A binder for this site has to settle on a sheet covered in carboxylates, groups that are well hydrated and costly to bury without a partner. The target is a PepSY domain-containing protein from Alphaproteobacteria, possibly a single domain of it. Aspartates and glutamates crowd its strands and an adjoining loop, with Lys44, Val46, Tyr51 and Arg76 among the exceptions. All structures and binding effects described here are computed, and none has been measured.

Target sequence: MRNVLIAAAALGLLATPTMVQAQDPVTEEQAISIAERHGMVRLKDVDREDYGWEVEGWTADGREIEVEINHDGTVREIDIDDD

The starting design is a 70-residue helical minibinder: SQIERQQYNLARGRYERARRKLLKIQRQIRQNPGLRQNPAVMAKLRDLQARFRLKARQLRAATIALRRSQ

In silico complex, binder last:
Amino acid sequence: MRNVLIAAAALGLLATPTMVQAQDPVTEEQAISIAERHGMVRLKDVDREDYGWEVEGWTADGREIEVEINHDGTVREIDIDDD
Amino acid sequence: SQIERQQYNLARGRYERARRKLLKIQRQIRQNPGLRQNPAVMAKLRDLQARFRLKARQLRAATIALRRSQ
């Protein structure tokens, strides 16, 4: 039953980001995925910036999180605040 | 229209976030004036100012578009 957990698409996604790092800037969807890897569980906004993307949302415990992502997929800054 | 209202709401939220970041670093510099001699801090300040001005322009444009749609 690992095909549900692994989903060959997930492995393909890992290979795909590698190819993106080699040539193409990260997409909006990839930026959302990167923010999710850093703890975002609910999306609020994704904004295009000259450096890449600014992704806003919430963590599982309800804190607001912002992730700034460069065009090459590296994280520029992470900010997690309480309300 | 509904589209113009949605775009206005997005632009306003982005403007408010850029404004909060700019005010935060300005307050830090006011409380610790020696930070003006730190090149990384001053570069960050200039970046946040530029982003704030951009978001302000985008909000102004969205406001005008919303008013014209009514």
């Amino acid at each position: 039953m690992r095909n549900v957990l692994i989903a060959a698409a997930a492995l393909g996604l890992l290979a795909t980001p590698t190819m993106v790092q080699a040539q193409d800037p990260v997409t909006e969807e990839q930026a959302i995925s990167i923010a999710e890897r850093h703890g975002m569980v609910r999306l609020k906004d994704v904004d295009r910036e000259d450096y890449g993307w600014e992704v806003e949302g919430w963590t599982a415990d309800g804190r607001e999180i912002e992730v700034e992502i460069n065009h090459d997929g590296t994280v520029r800054e992470i900010d997690i605040d309480d309300d | 229209s509904q589209i113009e209202r949605q775009q206005y709401n997005l632009a306003r939220g982005r403007y408010e976030r850029a404004r909060r970041k700019l005010l935060k670093i300005q307050r830090q510099i006011r409380q610790n004036p020696g930070l003006r001699q730190n090149p990384a801090v001053m570069a960050k300040l200039r970046d946040l100012q530029a982003r704030f001005r951009l978001k302000a322009r985008q909000l102004r444009a969205a406001t005008i578009a919303l008013r014209r749609s009514q």

On binder helix 1, Arg14, Arg17 and Lys21 form salt bridges to the acidic strands. On helix 3, binder Lys44 pairs with target Glu77, binder Asp47 with target Arg76, and binder Lys55 with target Asp47 and Glu49, while binder Arg51 rests on target Tyr51. Substitutions are always in the binder. Each variant is built on and compared with the current lead, initially this design.

K55H is predicted to weaken binding greatly. Binder Lys55 bridges target Asp47 and Glu49, whereas the histidine variant has no reliable placement on the target. Histidine is shorter and mostly neutral, so it probably cannot serve this pair of acids.

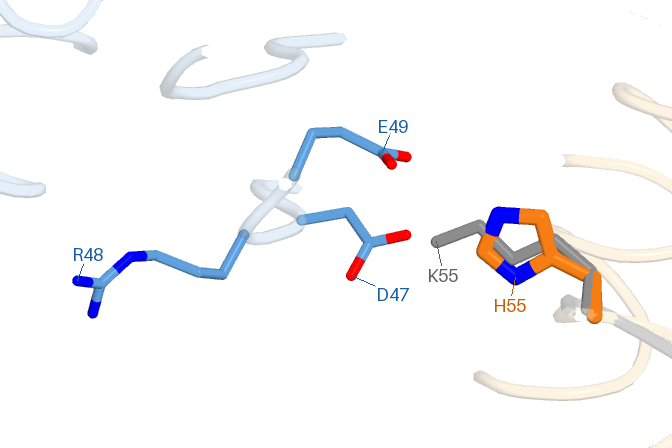
K55H overlaid on the earlier design's pose near target Asp47, Arg48 and Glu49, with the old side chain gray, the new one orange and target residues blue. Here and below, any dashes link polar atoms that lie close in one sampled model; some don't hold up in repeat predictions, and the text doesn't count them.

L10H+K55N is also predicted to weaken binding sharply, leaving the binding mode uncertain. Binder Leu10 only grazes target Asp45, while neutral asparagine cannot reproduce the salt bridges of Lys55. Lost charge would explain both results at position 55, although His10 may contribute here.

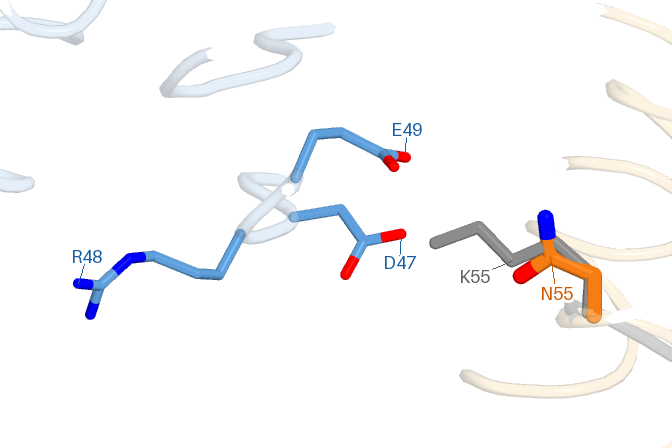
K55N overlaid on the earlier design's pose, with target Asp47, Arg48 and Glu49.

With R17K, binding is predicted to weaken, and the complex is no longer well defined. Binder Arg17 pairs with target Glu54, Glu56 and Glu66 and lies against the latter two. Lysine keeps the charge, which suggests that the broad, flat guanidinium group matters for spanning several carboxylates.

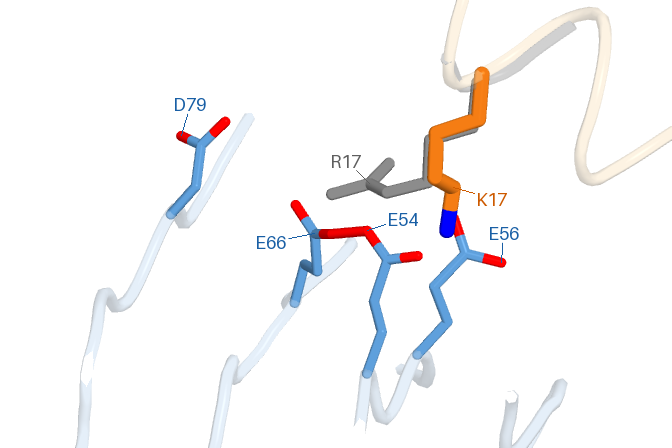
R17K overlaid on the earlier design's pose, with target Glu54, Glu56, Glu66 and Asp79.

R14L+R17A is predicted to weaken binding severely, and no dependable pose emerges. Besides Arg17, it removes binder Arg14, which bridges target Asp45 and Asp47, packs against that Asp47 and hydrogen-bonds to the backbone of Val46. Neither leucine nor alanine can supply those polar interactions, though their separate costs are unknown.

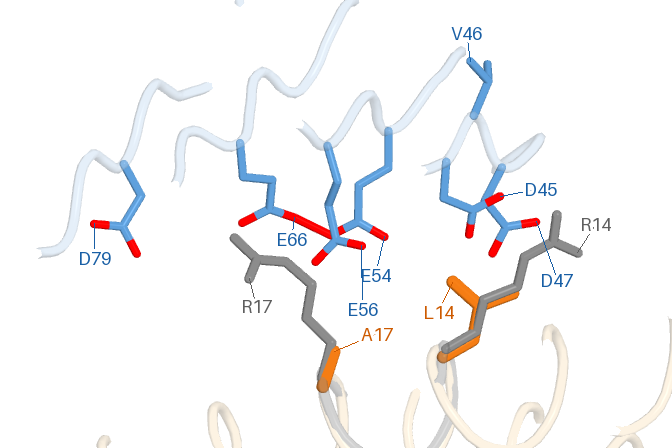
R14L+R17A overlaid on the earlier design's pose, with target Asp45, Val46, Asp47, Glu54, Glu56, Glu66 and Asp79.

Q37N+A43R is predicted to strengthen binding and becomes the current lead. Neither position, on helices 2 and 3 respectively, holds a steady target contact before or after. Elsewhere, binder Arg51 gains a hydrogen bond to target Tyr51. Extra positive charge may suit the acidic surface, but neither substitution can be credited alone.

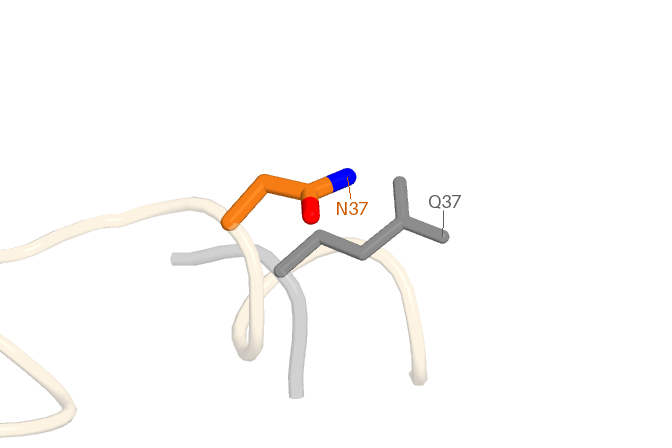
Q37N, with no target residue close enough to be drawn.

For G13L, the prediction is much weaker binding. Binder Gly13, on helix 1, has no persistent contact to lose, and the leucine variant cannot be placed with confidence. Added bulk might disturb the approach of the helix in this background, but the contacts do not establish a cause.

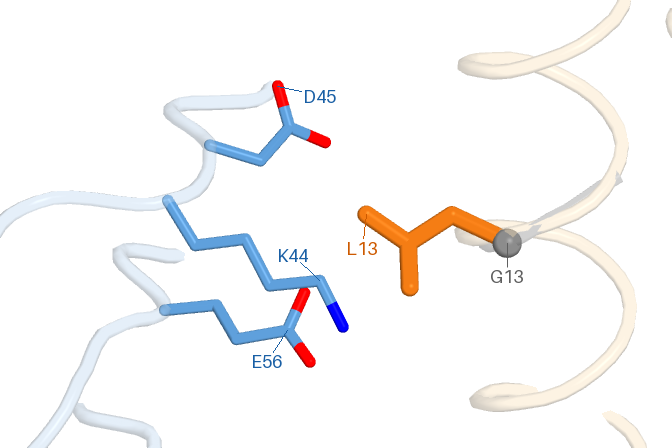
G13L overlaid on the earlier design's pose, with target Lys44, Asp45 and Glu56.

E16G is predicted to strengthen binding and is carried forward. Position 16 on helix 1 makes no lasting target contact as either residue. Binder Arg20, a turn away, gains a salt bridge to target Glu66, while binder Asp47 loses its bridge to target Arg76. Removing the glutamate plausibly frees Arg20 or eases repulsion from the acidic sheet.

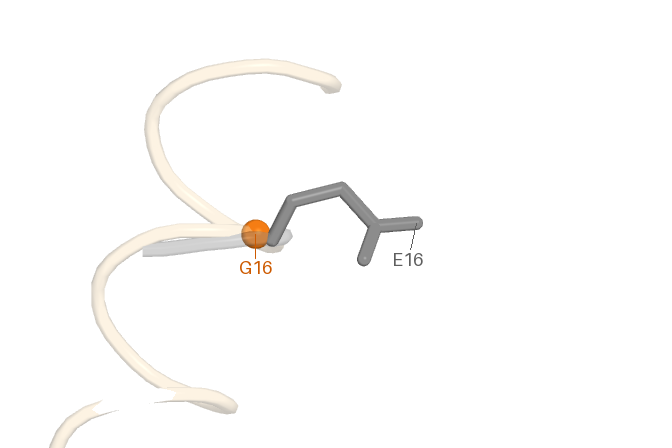
E16G, with no target residue within drawing range.

G13L+L59F is predicted to strengthen binding, and both substitutions join the current lead. Where glycine made no steady contact, binder Leu13 packs against target Lys44 and Asp45; position 59 on helix 3 stays out of the interface. Binder Asp47 regains target Arg76, although binder Arg20 now sits near the like charge of target Lys44. The contrast with G13L alone could reflect Gly16, Phe59 or both.

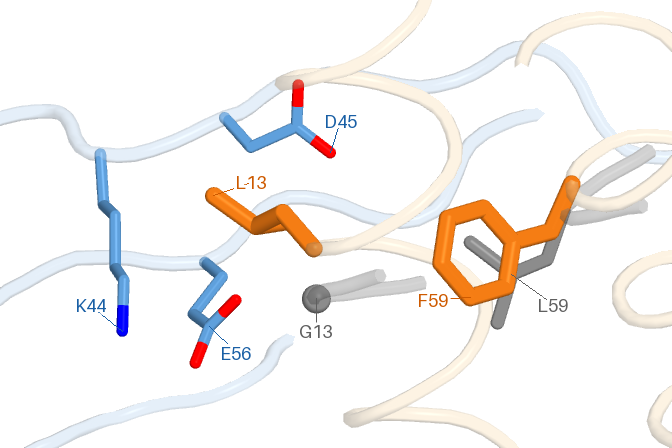
G13L+L59F, with target Lys44, Asp45 and Glu56.

R14N+K24F is predicted to weaken binding heavily and leaves the docking unresolved. Asparagine lacks the reach and charge that Arg14 brings to target Asp45 and Asp47. Phenylalanine cannot keep the salt bridge that binder Lys24, farther along helix 1, makes with target Asp79 in the current lead. Either loss could be responsible.

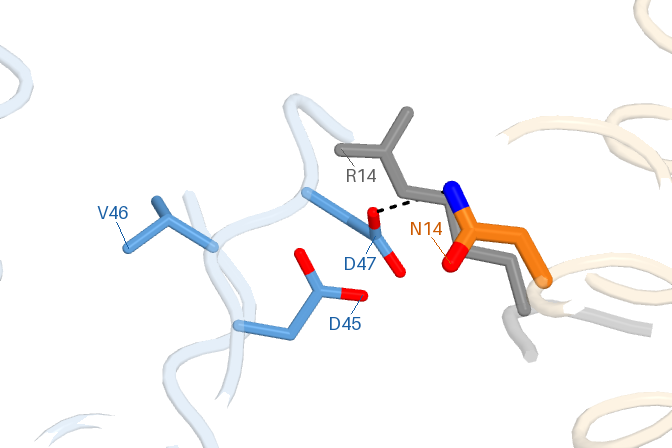
R14N, with target Asp45, Val46 and Asp47.

Binding is predicted to weaken drastically with R14Y+K21Y, which has no trustworthy pose. The contacts of Arg14 are at stake again, along with the bridges from binder Lys21 to target Glu54, Glu66 and Glu68. Tyrosine can donate a hydrogen bond, but probably cannot compensate a cluster of negative charges.

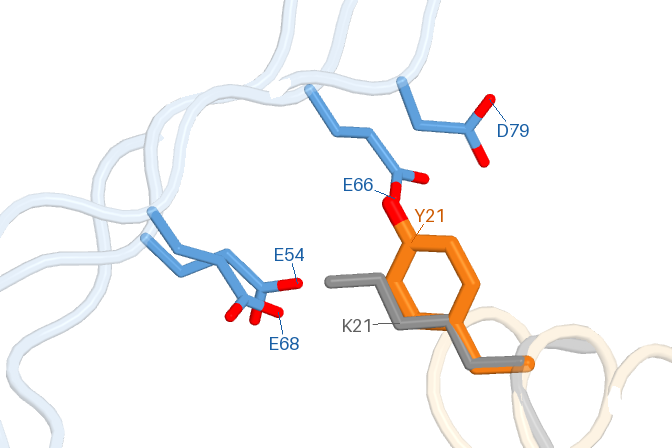
K21Y overlaid on the earlier design's pose, with target Glu54, Glu66, Glu68 and Asp79.

G16E+R43A is predicted to weaken binding greatly. It restores two starting residues at positions with no steady target contact, yet the complex becomes uncertain. The shift toward negative charge may be to blame. This variant also shares with G13L alone the combination of binder Leu13 and Glu16, so those helical neighbours may be a poor match.

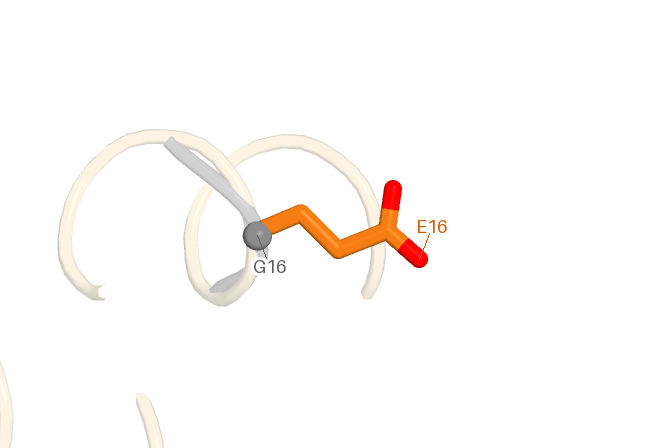
G16E overlaid on the earlier design's pose, with no target residue near enough to show.

Q7R is predicted to weaken binding. Neither glutamine nor arginine at this early position in helix 1 engages the target consistently, so the contacts leave the result unexplained. Adding positive charge is evidently not enough in itself.

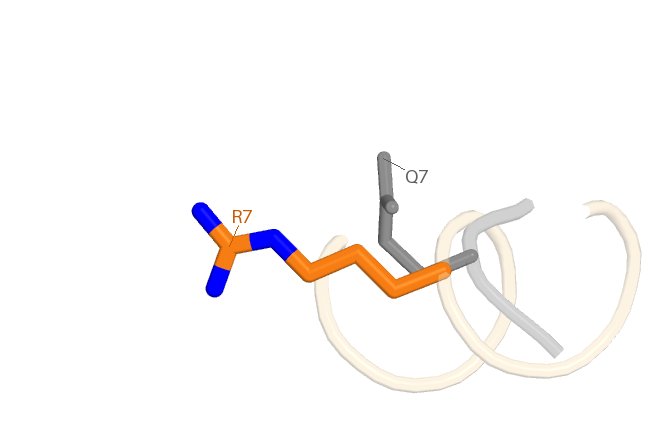
Q7R, with no target residue close enough to be drawn.

R14A+D47L is predicted to weaken binding by a wide margin, with no settled pose. Alanine strips away the side chain that reaches target Asp45, Val46 and Asp47. On helix 3, leucine replaces the carboxylate that pairs with target Arg76. Both remove complementary charge, and their effects cannot be separated.

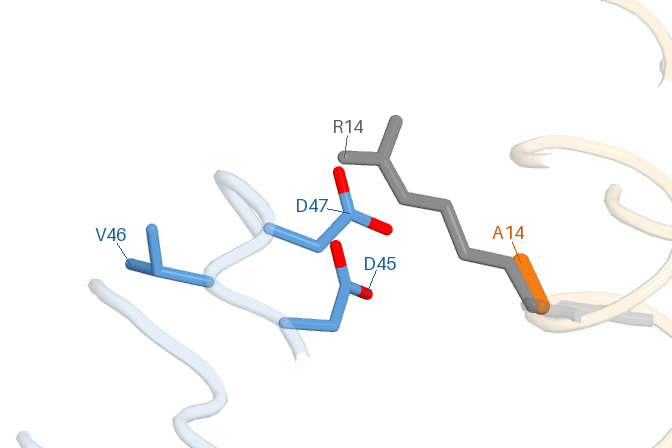
R14A overlaid on the earlier design's pose, with target Asp45, Val46 and Asp47.

For L13A+R14Y, binding is again predicted to weaken sharply, and the placement is unreliable. Alanine is probably too small to preserve the packing of binder Leu13 on target Lys44 and Asp45, while tyrosine cannot form the salt bridges of Arg14. Adjacent contacts on the same target strand are thus given up together.

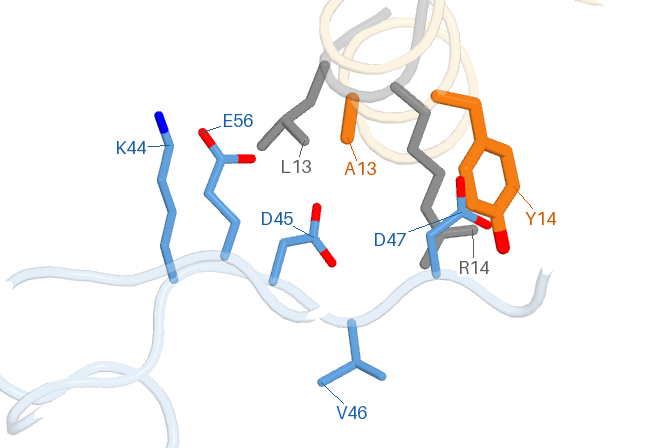
L13A+R14Y, with target Lys44, Asp45, Val46, Asp47 and Glu56.

R14N+D47Y is predicted to weaken binding severely and yields no clear binding mode. The new residues are polar, unlike those in R14A+D47L, but still neutral. Hydrogen-bonding groups apparently do not make up for losing both Arg14 at the target aspartates and binder Asp47 at target Arg76.

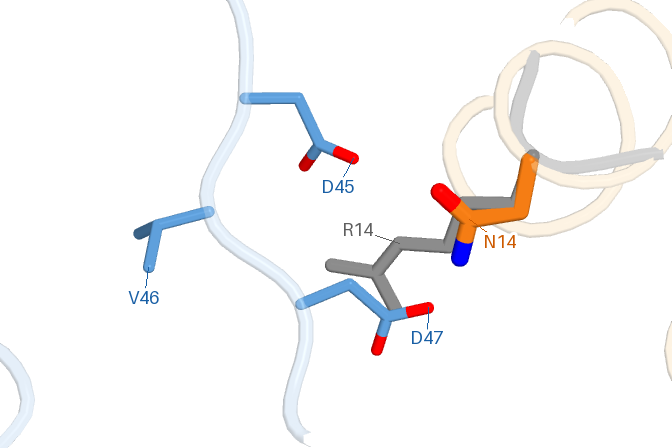
R14N overlaid on the earlier design's pose, with target Asp45, Val46 and Asp47.

L10Y+R14Q is predicted to weaken binding greatly, again without a credible pose. Binder Leu10 has only a glancing contact with target Asp45, so the loss of Arg14 is the likelier cause, though the bulkier Tyr10 may interfere. Glutamine reaches farther than asparagine but still offers the aspartates no charge.

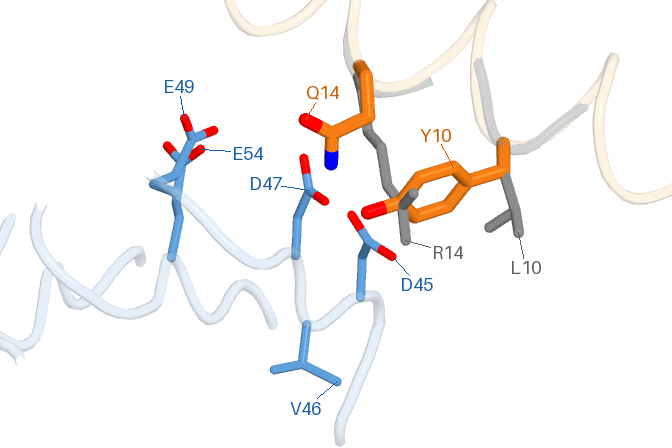
L10Y+R14Q overlaid on the earlier design's pose, with target Asp45, Val46, Asp47, Glu49 and Glu54.

A50F is predicted to strengthen binding and becomes the current lead. Position 50 on helix 3 has no steady target contact with either side chain. The ring might support the binder's own packing next to Arg51, but the interface contacts offer no explanation.

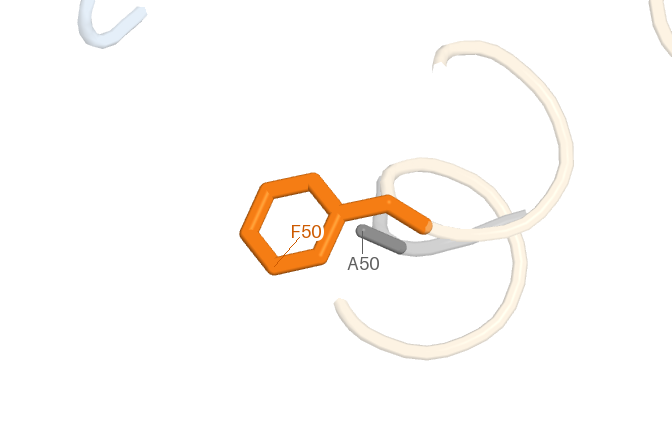
A50F, with no target residue within drawing range.

R17P is predicted to weaken binding drastically, and the pose becomes uncertain. In the current lead, binder Arg17 bridges target Asp45, Glu54 and Glu56 and packs against Glu54, Glu56 and Glu66. Proline removes that side chain and, lacking a backbone NH, probably distorts helix 1 as well.

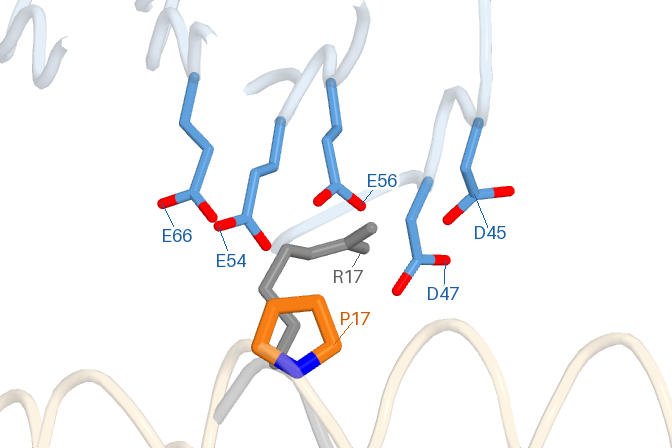
R17P overlaid on the earlier design's pose, with target Asp45, Asp47, Glu54, Glu56 and Glu66.

The best design overall carries G13L+E16G+Q37N+A43R+A50F+L59F. It is predicted to bind far more strongly than the starting design, and its interface is modelled with confidence.

Final sequence: SQIERQQYNLARLRYGRARRKLLKIQRQIRQNPGLRNNPAVMRKLRDLQFRFRLKARQFRAATIALRRSQ

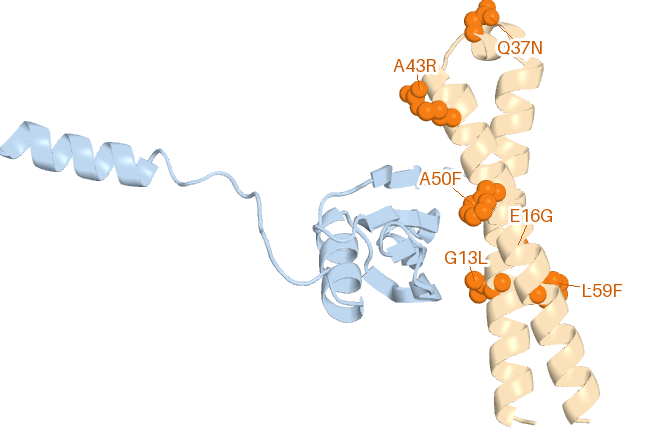
The whole final complex, with the target pale blue, the binder pale orange and side chains that differ from the start as orange spheres.

The predictions favor a row of long, positively charged side chains on binder helix 1. Arg14 serves target Asp45, Asp47 and the Val46 backbone; every variant replacing it fares far worse, although it is never changed alone. Position 17 prefers arginine even to lysine, between target Asp45, Glu54, Glu56 and Glu66. The row continues with Arg20 at target Glu56, Lys21 at Glu54, Glu66 and Glu68, and Lys24 at Asp79, though their individual contributions are untested.

On helix 3, the predictions favor keeping Lys55 against target Asp47 and Glu49. The final model also pairs binder Lys44 with target Glu77 and binder Asp47 with target Arg76, while binder Arg51 bridges target Glu49 and Asp50 and lies on Tyr51. Leu13 adds packing on target Asp45, but is favored only in designs that also carry Gly16 and Phe59. Most of the retained substitutions make no steady target contact, so positions around the interface deserve attention too. The changes to avoid are neutral replacements for the bridging arginines and lysines, proline within helix 1, a return to glutamate at position 16, and positive charge added indiscriminately, as at position 7.